User: The target is a Rieske (2Fe-2S) protein from an Acidobacteriota bacterium.

Target sequence: MFMRFFFPRALFEPSTICDLGPPSDYLLGVSDRFKQKCRIYVVREPTRIFAIFAKCTHLGCTPDWKPSENKFKCPCHGSGYTPEGINFEGPAPRPMDRAHIEIDSSGRMIADTSRLYSWYKSQGGKDEFEEPGAYIQV

Starting nanobody, numbered sequentially along the chain: QVQLQESGGGLVQAGGSLRLSCVASGRSISNAISVWFRQAPGKERKFVAAINGSSTRYAESVKGRFTISRDNAKNTVHLQMNSLKPEDTAVYYCHSLDPDTGEHYWGKGTQVTVSS

A model of the two together, with the target as the first chain:
């Protein structure tokens, strides 16, 4: 019996793909359901869903979601971010990036943390959060 | 050190417009990230709009109705609020991040009340 043909290339690369399930699984606000598995927070707004890549833009620690304070808080140096991932306290120099997200043919959301979208890296930097793939329209 | 002062709040009927201003003193904010937040009574502080250089970002609830802008010569950030709704009622806060020092500055807020 040969089992080696059951290891398609997609299962071994890339490790950055995360199946988030259908949009209907998510209430408004921040979900930490995939923080540990995929290092993302899923954020549902009335008309959109997007995935925040949970990497602090200061030195790369994983910020925690604090629902009672309505913010992300980085445990390393105290950076604070809005539910949208916009930095407003501490040493982080820019917003957290967002991961690529799309709907597959079966209606499931698929995130790809190897493809990141950034808002502002320099004066006059582009707003990648509005690009195709940076969110799901709902 | 930077001091921020908001102005332009007030009472307005639904559908109306207001223009908020945030004047910075002490240091130029031309290279800073400037952000408007709002906080309704009993609610958490929420992101409204941000500007960095010519790049802007808006909360979904205000897109198409609010416009953030910056006048570097006057060291001032503006929030033009059109088509106001009762749910826009809040204290609006100006925030600036100094990228050189990592310091955050907050204004004291200006009240916006939208009557139905």
């Amino acid at each position: 019996m040969f089992m080696r043909f059951f290891f398609p290339r997609a299962l071994f690369e890339p490790s950055t793909i995360c199946d988030l399930g259908p949009p209907s699984d998510y209430l408004l606000g921040v979900s930490d359901r995939f923080k540990q598995k995929c290092r993302i927070y899923v954020v549902r707004e009335p008309t959109r869903i997007f995935a925040i890549f949970a990497k602090c833009t200061h030195l790369g620690c994983t910020p925690d979601w604090k629902p009672s304070e309505n913010k992300f808080k980085c445990p390393c140096h105290g950076s604070g971010y809005t539910p949208e991932g916009i930095n407003f306290e501490g040493p982080a120099p820019r917003p957290m990036d967002r991961a690529h997200i799309e709907i597959d043919s079966s209606g499931r959301m698929i995130a790809d943390t190897s493809r990141l979208y950034s808002w502002y890296k320099s004066q006059g930097g582009k707003d990648e959060f509005e690009e195709p793939g940076a969110y799901i329209q709902v | 050190q930077v001091q921020l002062q908001e102005s332009g709040g007030g009472l307005v009927q639904a559908g109306g417009s207001l223009r908020l201003s945030c004047v910075a003193s002490g240091r130029s904010i031309s290279n800073a990230i400037s952000v408007w937040f709002r906080q309704a009574p009993g609610k958490e502080r929420k992101f409204v709009a941000a500007i960095n250089g010519s790049s802007t970002r808006y909360a979904e609830s205000v897109k198409g109705r609010f416009t953030i802008s910056r006048d570097n010569a006057k060291n001032t950030v503006h929030l033009q609020m059109n088509s106001l709704k009762p749910e826009d009622t809040a204290v609006y806060y100006c925030h600036s991040l100094d990228p050189d020092t990592g310091e955050h500055y907050w204004g004291k807020g200006t009240q916006v009340t939208v009557s139905s």

Reply: Every structure and binding effect described here is computed, not measured.

User: The first trial is N52R/R57L, in the binder's CDR2. Asn52 grazes target Tyr120. Arg57 lies against target Trp119 and Phe129 and forms salt bridges with Asp127 and Glu130, but sits near the target's Arg48 and Arg98. Does binding improve?

Reply: Yes, predicted binding improves greatly, making this the incumbent. The pose shifts: Arg52 rests on target Tyr120, Leu57 nestles against Ile86, Trp119 and Phe129, and the backbone of binder Thr56 hydrogen-bonds to Trp119. Hydrophobic packing and relief from repulsion may outweigh the lost salt bridges, though neither mutation is tested alone.

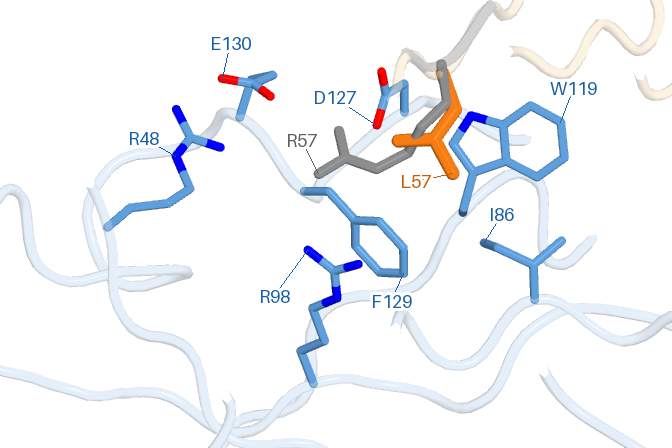
R57L, with the old side chain gray, the new one orange and target residues blue, including Ile86, Trp119 and Phe129. Dashes in these pictures mark polar contacts in a single prediction; the description keeps to bonds found in a majority of the models.

User: How would you classify the effect of G53D/S55V? In CDR2, Gly53 has no consistent contact, and Ser55 touches target Trp119.

Reply: Predicted binding is sharply decreased, with no reliable pose. Aspartate may crowd or stiffen the loop, but this pair alone cannot assign blame.

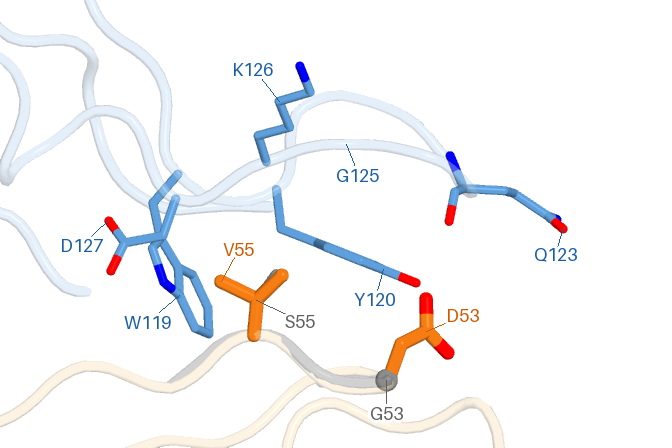
G53D/S55V laid onto the earlier pose, near target Trp119, Tyr120 and Asp127.

User: Could A50R/I51T give a tighter hold? In CDR2, Ala50 sits against target Trp119, which Ile51 only brushes.

Reply: No, the modelled hold is much looser, and the placement is uncertain. Arginine may not fit alanine's small space, or threonine may weaken the loop's support.

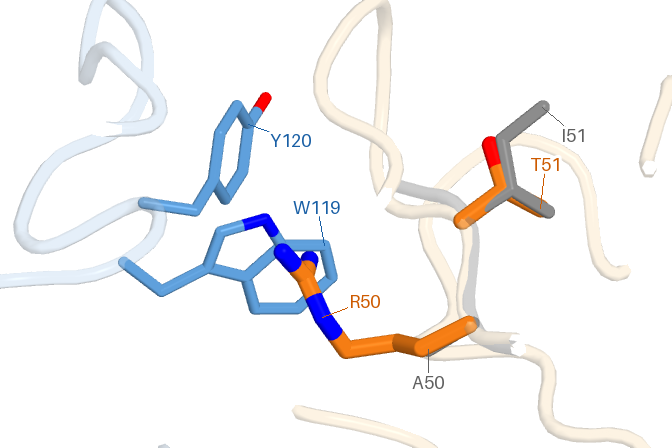
A50R/I51T laid onto the earlier pose, beside target Trp119 and Tyr120.

User: Does L57P/L97N reduce affinity? Leu57 contacts target Ile86, Trp119 and Phe129, while Leu97, in CDR3, meets target Pro93.

Reply: Yes, predicted affinity falls steeply, and no dependable pose emerges. Both mutations remove leucines from nonpolar contacts, and proline may also distort the backbone.

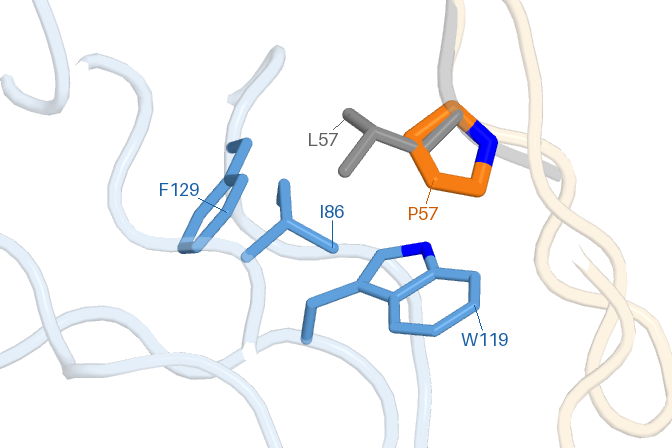
L57P laid onto the earlier pose, facing target Ile86, Trp119 and Phe129.

User: Ile33, in CDR1, leans on target Trp119. Does I33W improve on the incumbent?

Reply: No, computed binding declines greatly, without a trustworthy pose. The rigid indole is probably too bulky for this space.

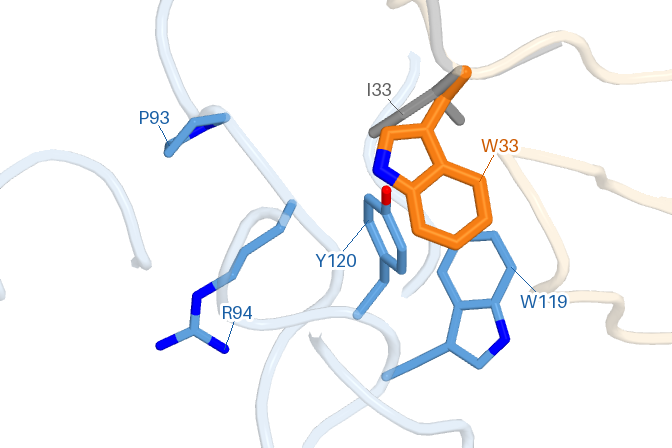
I33W laid onto the earlier pose, near target Pro93 and Trp119.

User: What effect does L97F have, replacing the leucine against target Pro93?

Reply: Binding is predicted to be much decreased, and the binder has no clear placement. Aromatic rings often stack well on proline, so the likely problem is shape.

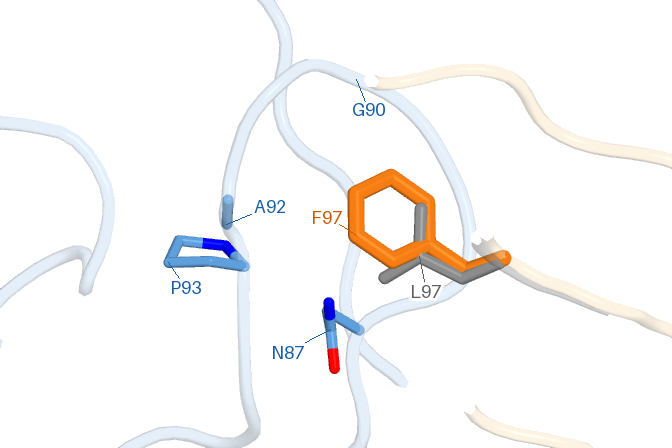
L97F laid onto the earlier pose, near target Asn87, Ala92 and Pro93.

User: Could R52S/H104Q tighten the hold? Arg52 rests on target Tyr120. His104, in CDR3, contacts target Phe88 and Glu89 and hydrogen-bonds to the backbone of Phe88 and Gly90.

Reply: No, a far looser hold is expected. Ser52 touches target Trp119 instead. Gln104 bonds to the backbone of target Gly90 and Ala92 but loses histidine's packing. Hydrogen bonds alone may not replace the surface that the old side chains covered.

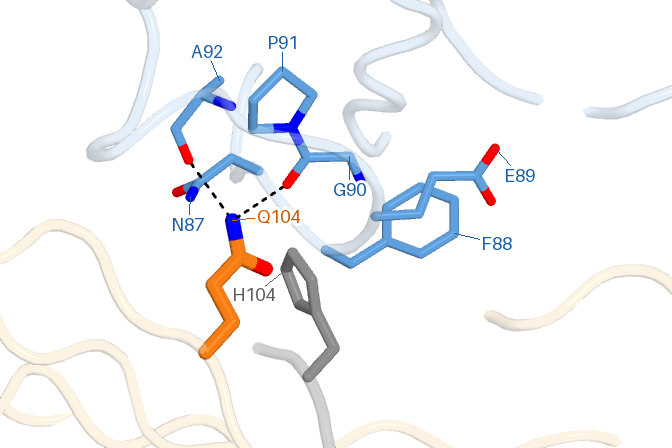
H104Q beside the target loop from Asn87 to Ala92.

User: Does L57R/G102K lower affinity? Leu57 occupies the target's Ile86, Trp119 and Phe129 patch, and Gly102, in CDR3, skims target Gly90.

Reply: Yes, modelled affinity drops heavily, with no convincing pose. Restoring Arg57 may revive repulsion from target Arg48 and Arg98, though Lys102 could contribute too.

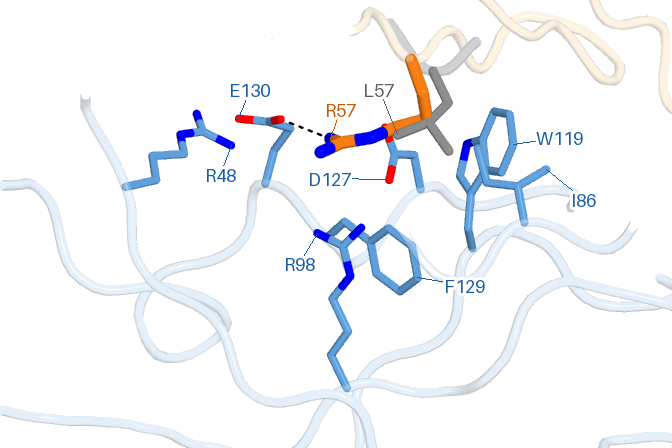
L57R among target Arg48, Arg98, Trp119 and Phe129.

User: Does S55V/G102E bind better than the incumbent? Ser55 touches target Trp119, and Gly102 hardly reaches target Gly90.

Reply: Yes, predicted binding improves greatly, and both mutations carry forward. Val55 contacts target Trp119, Tyr120, Lys126 and Asp127, while Glu102 lies against Pro91. Binder Arg52 also gains packing on target Trp119, and binder His95 on Phe88. Broader coverage probably helps, although credit cannot be divided. Valine's acceptance here points toward G53D as the earlier problem.

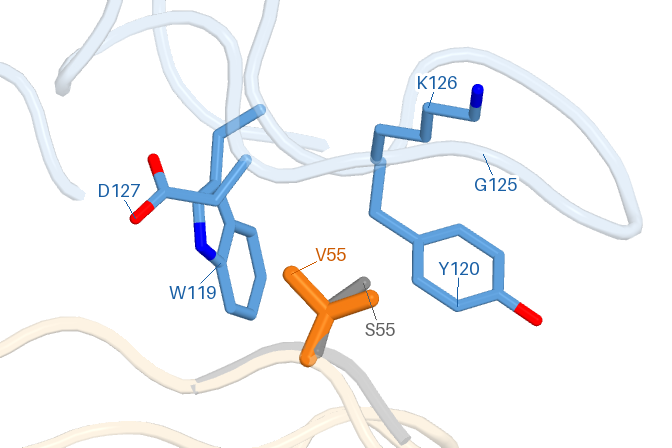
S55V beside target Trp119, Tyr120, Lys126 and Asp127.

User: How would you class V55I/L57D? Val55 has the contacts just described, and Leu57 still meets target Ile86, Trp119 and Phe129.

Reply: Computed binding is strongly decreased, and the pose is unresolved. Aspartate puts charge into a hydrophobic patch near target Asp127 and Glu130, a plausible cause that leaves isoleucine's effect unknown.

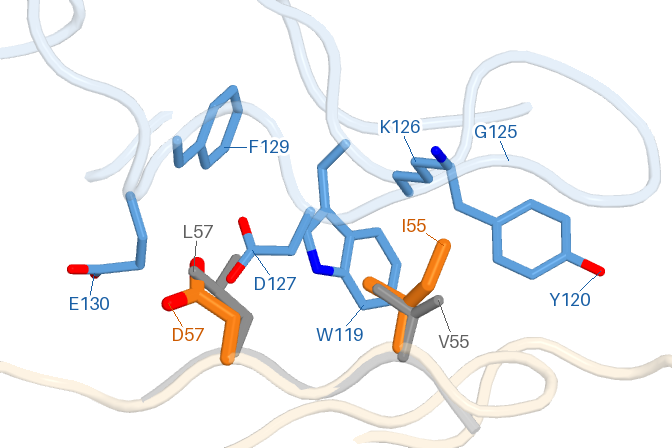
V55I/L57D laid onto the earlier pose, near target Trp119, Asp127, Phe129 and Glu130.

User: Could L57F/E102D strengthen the grip? Leu57 fills that same patch, and Glu102 rests on target Pro91.

Reply: No, the predicted grip is much weaker, with no reliable placement. Phenylalanine may overfill the patch, or the shorter aspartate may miss Pro91.

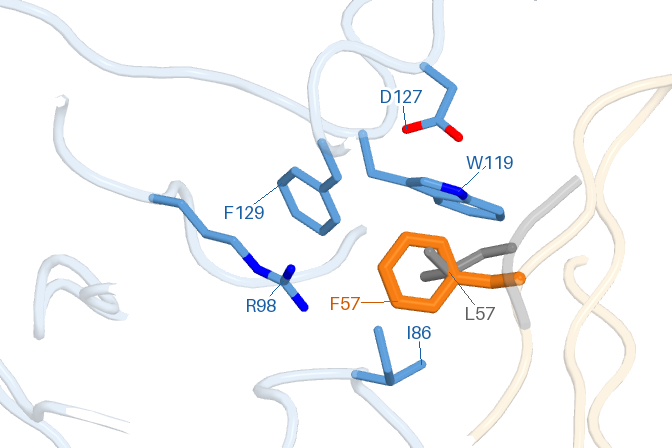
L57F near target Ile86, Trp119 and Phe129.

User: Does H95L/P99A cost affinity? In CDR3, His95 lies against target Phe88 and hydrogen-bonds to its backbone, while Pro99 grazes target Pro93.

Reply: Yes, predicted affinity decreases. Leu95 keeps the packing but cannot make that bond, and Ala99 still grazes Pro93. Binder Leu97 gains contact with target Asn87 and Phe88, but binder His104 loses its Phe88 packing and both backbone bonds. The histidines may work together, though losing proline could also loosen CDR3.

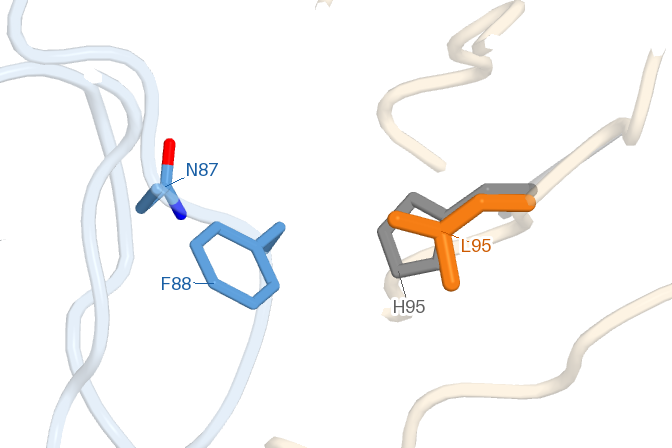
H95L beside target Asn87 and Phe88.

User: Does L57I/E102Y improve binding? Leu57 contacts target Ile86, Trp119 and Phe129, and Glu102 contacts Pro91.

Reply: No, modelled binding declines sharply. The pose shifts, and neither new residue keeps a consistent contact. Binder Glu60 loses target Thr47, and binder His95 loses its packing on Phe88. Isoleucine's branching or tyrosine's bulk may be responsible, but the contacts do not say which.

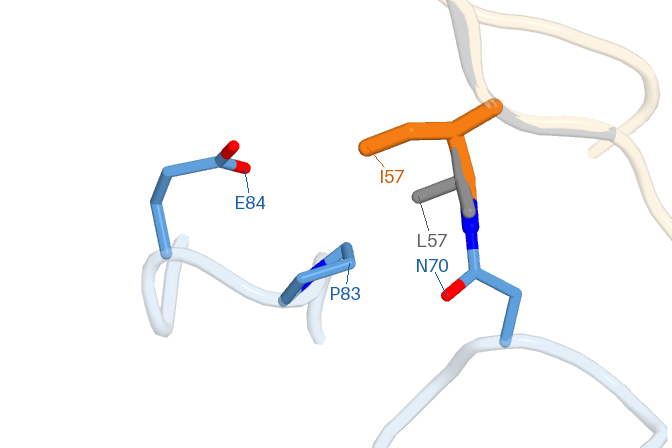
L57I with the old binder laid onto the new pose, showing target Asn70, Pro83 and Glu84.

User: Gly53 only brushes target Tyr120. How does G53F affect binding?

Reply: Predicted binding is greatly decreased, although Phe53 reaches target Gln123. That contact does not explain the loss. Together with the G53D pair, it suggests the loop needs glycine's small size or flexibility.

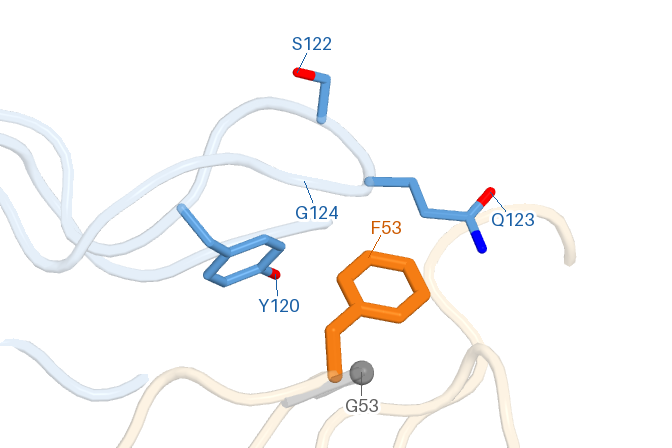
G53F near target Tyr120 and Gln123.

User: Could I33M give a firmer hold? Ile33 sits against target Trp119.

Reply: Yes, the predicted hold is tighter, so this becomes the incumbent. Met33 keeps Trp119 and adds target Pro95, although binder His95 loses its packing on Phe88. A slender, flexible chain probably reaches where tryptophan could not fit.

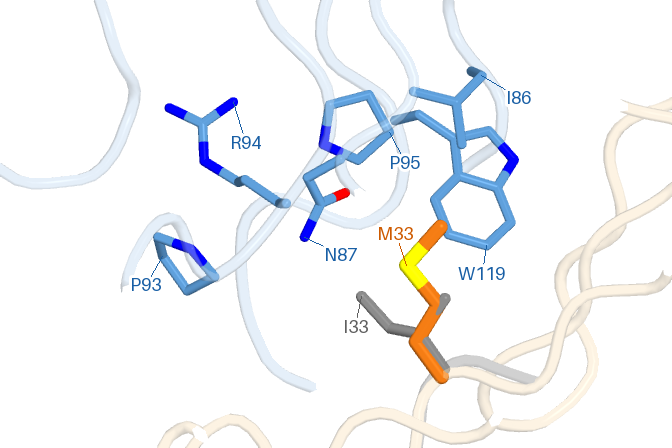
I33M beside target Pro95 and Trp119.

User: Which design is best overall?

Reply: The one carrying I33M/N52R/S55V/R57L/G102E, predicted to bind far better than the start, with a confidently modelled interface.

Its sequence: QVQLQESGGGLVQAGGSLRLSCVASGRSISNAMSVWFRQAPGKERKFVAAIRGSVTLYAESVKGRFTISRDNAKNTVHLQMNSLKPEDTAVYYCHSLDPDTEEHYWGKGTQVTVSS

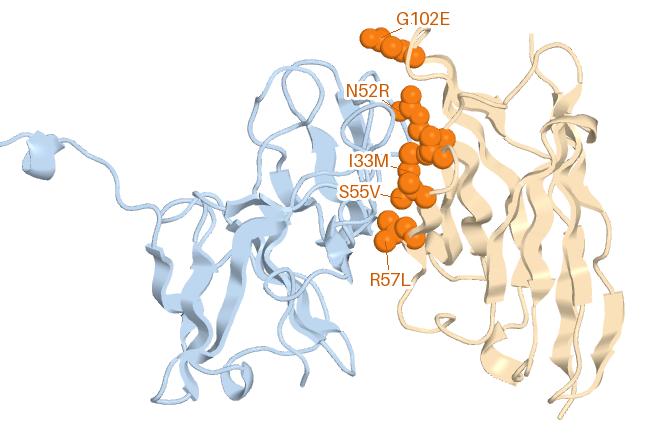
The final complex, with the target pale blue, the binder pale orange and side chains that differ from the start as orange spheres.

User: What does this target want from a binder?

Reply: The predictions favor close, mostly nonpolar packing around target Trp119: flexible methionine at binder position 33, small alanine at 50, valine at 55 and leucine at 57, with Arg52 reaching across to target Tyr120.

Along the target loop from Phe88 to Pro93, they favor histidines at binder positions 95 and 104 for backbone hydrogen bonding, leucine at 97 and glutamate at 102. The binder's framework adds Phe37 and Trp106 against target Phe88, Phe47 against Ile86, and Glu60 bonding to Thr47, though no trial varies these.

The predictions disfavor tryptophan at binder position 33, phenylalanine at 97 and replacing Gly53. Every variant replacing Leu57 also fares much worse, but each carries a second mutation, so that preference, like others drawn from pairs, is less certain.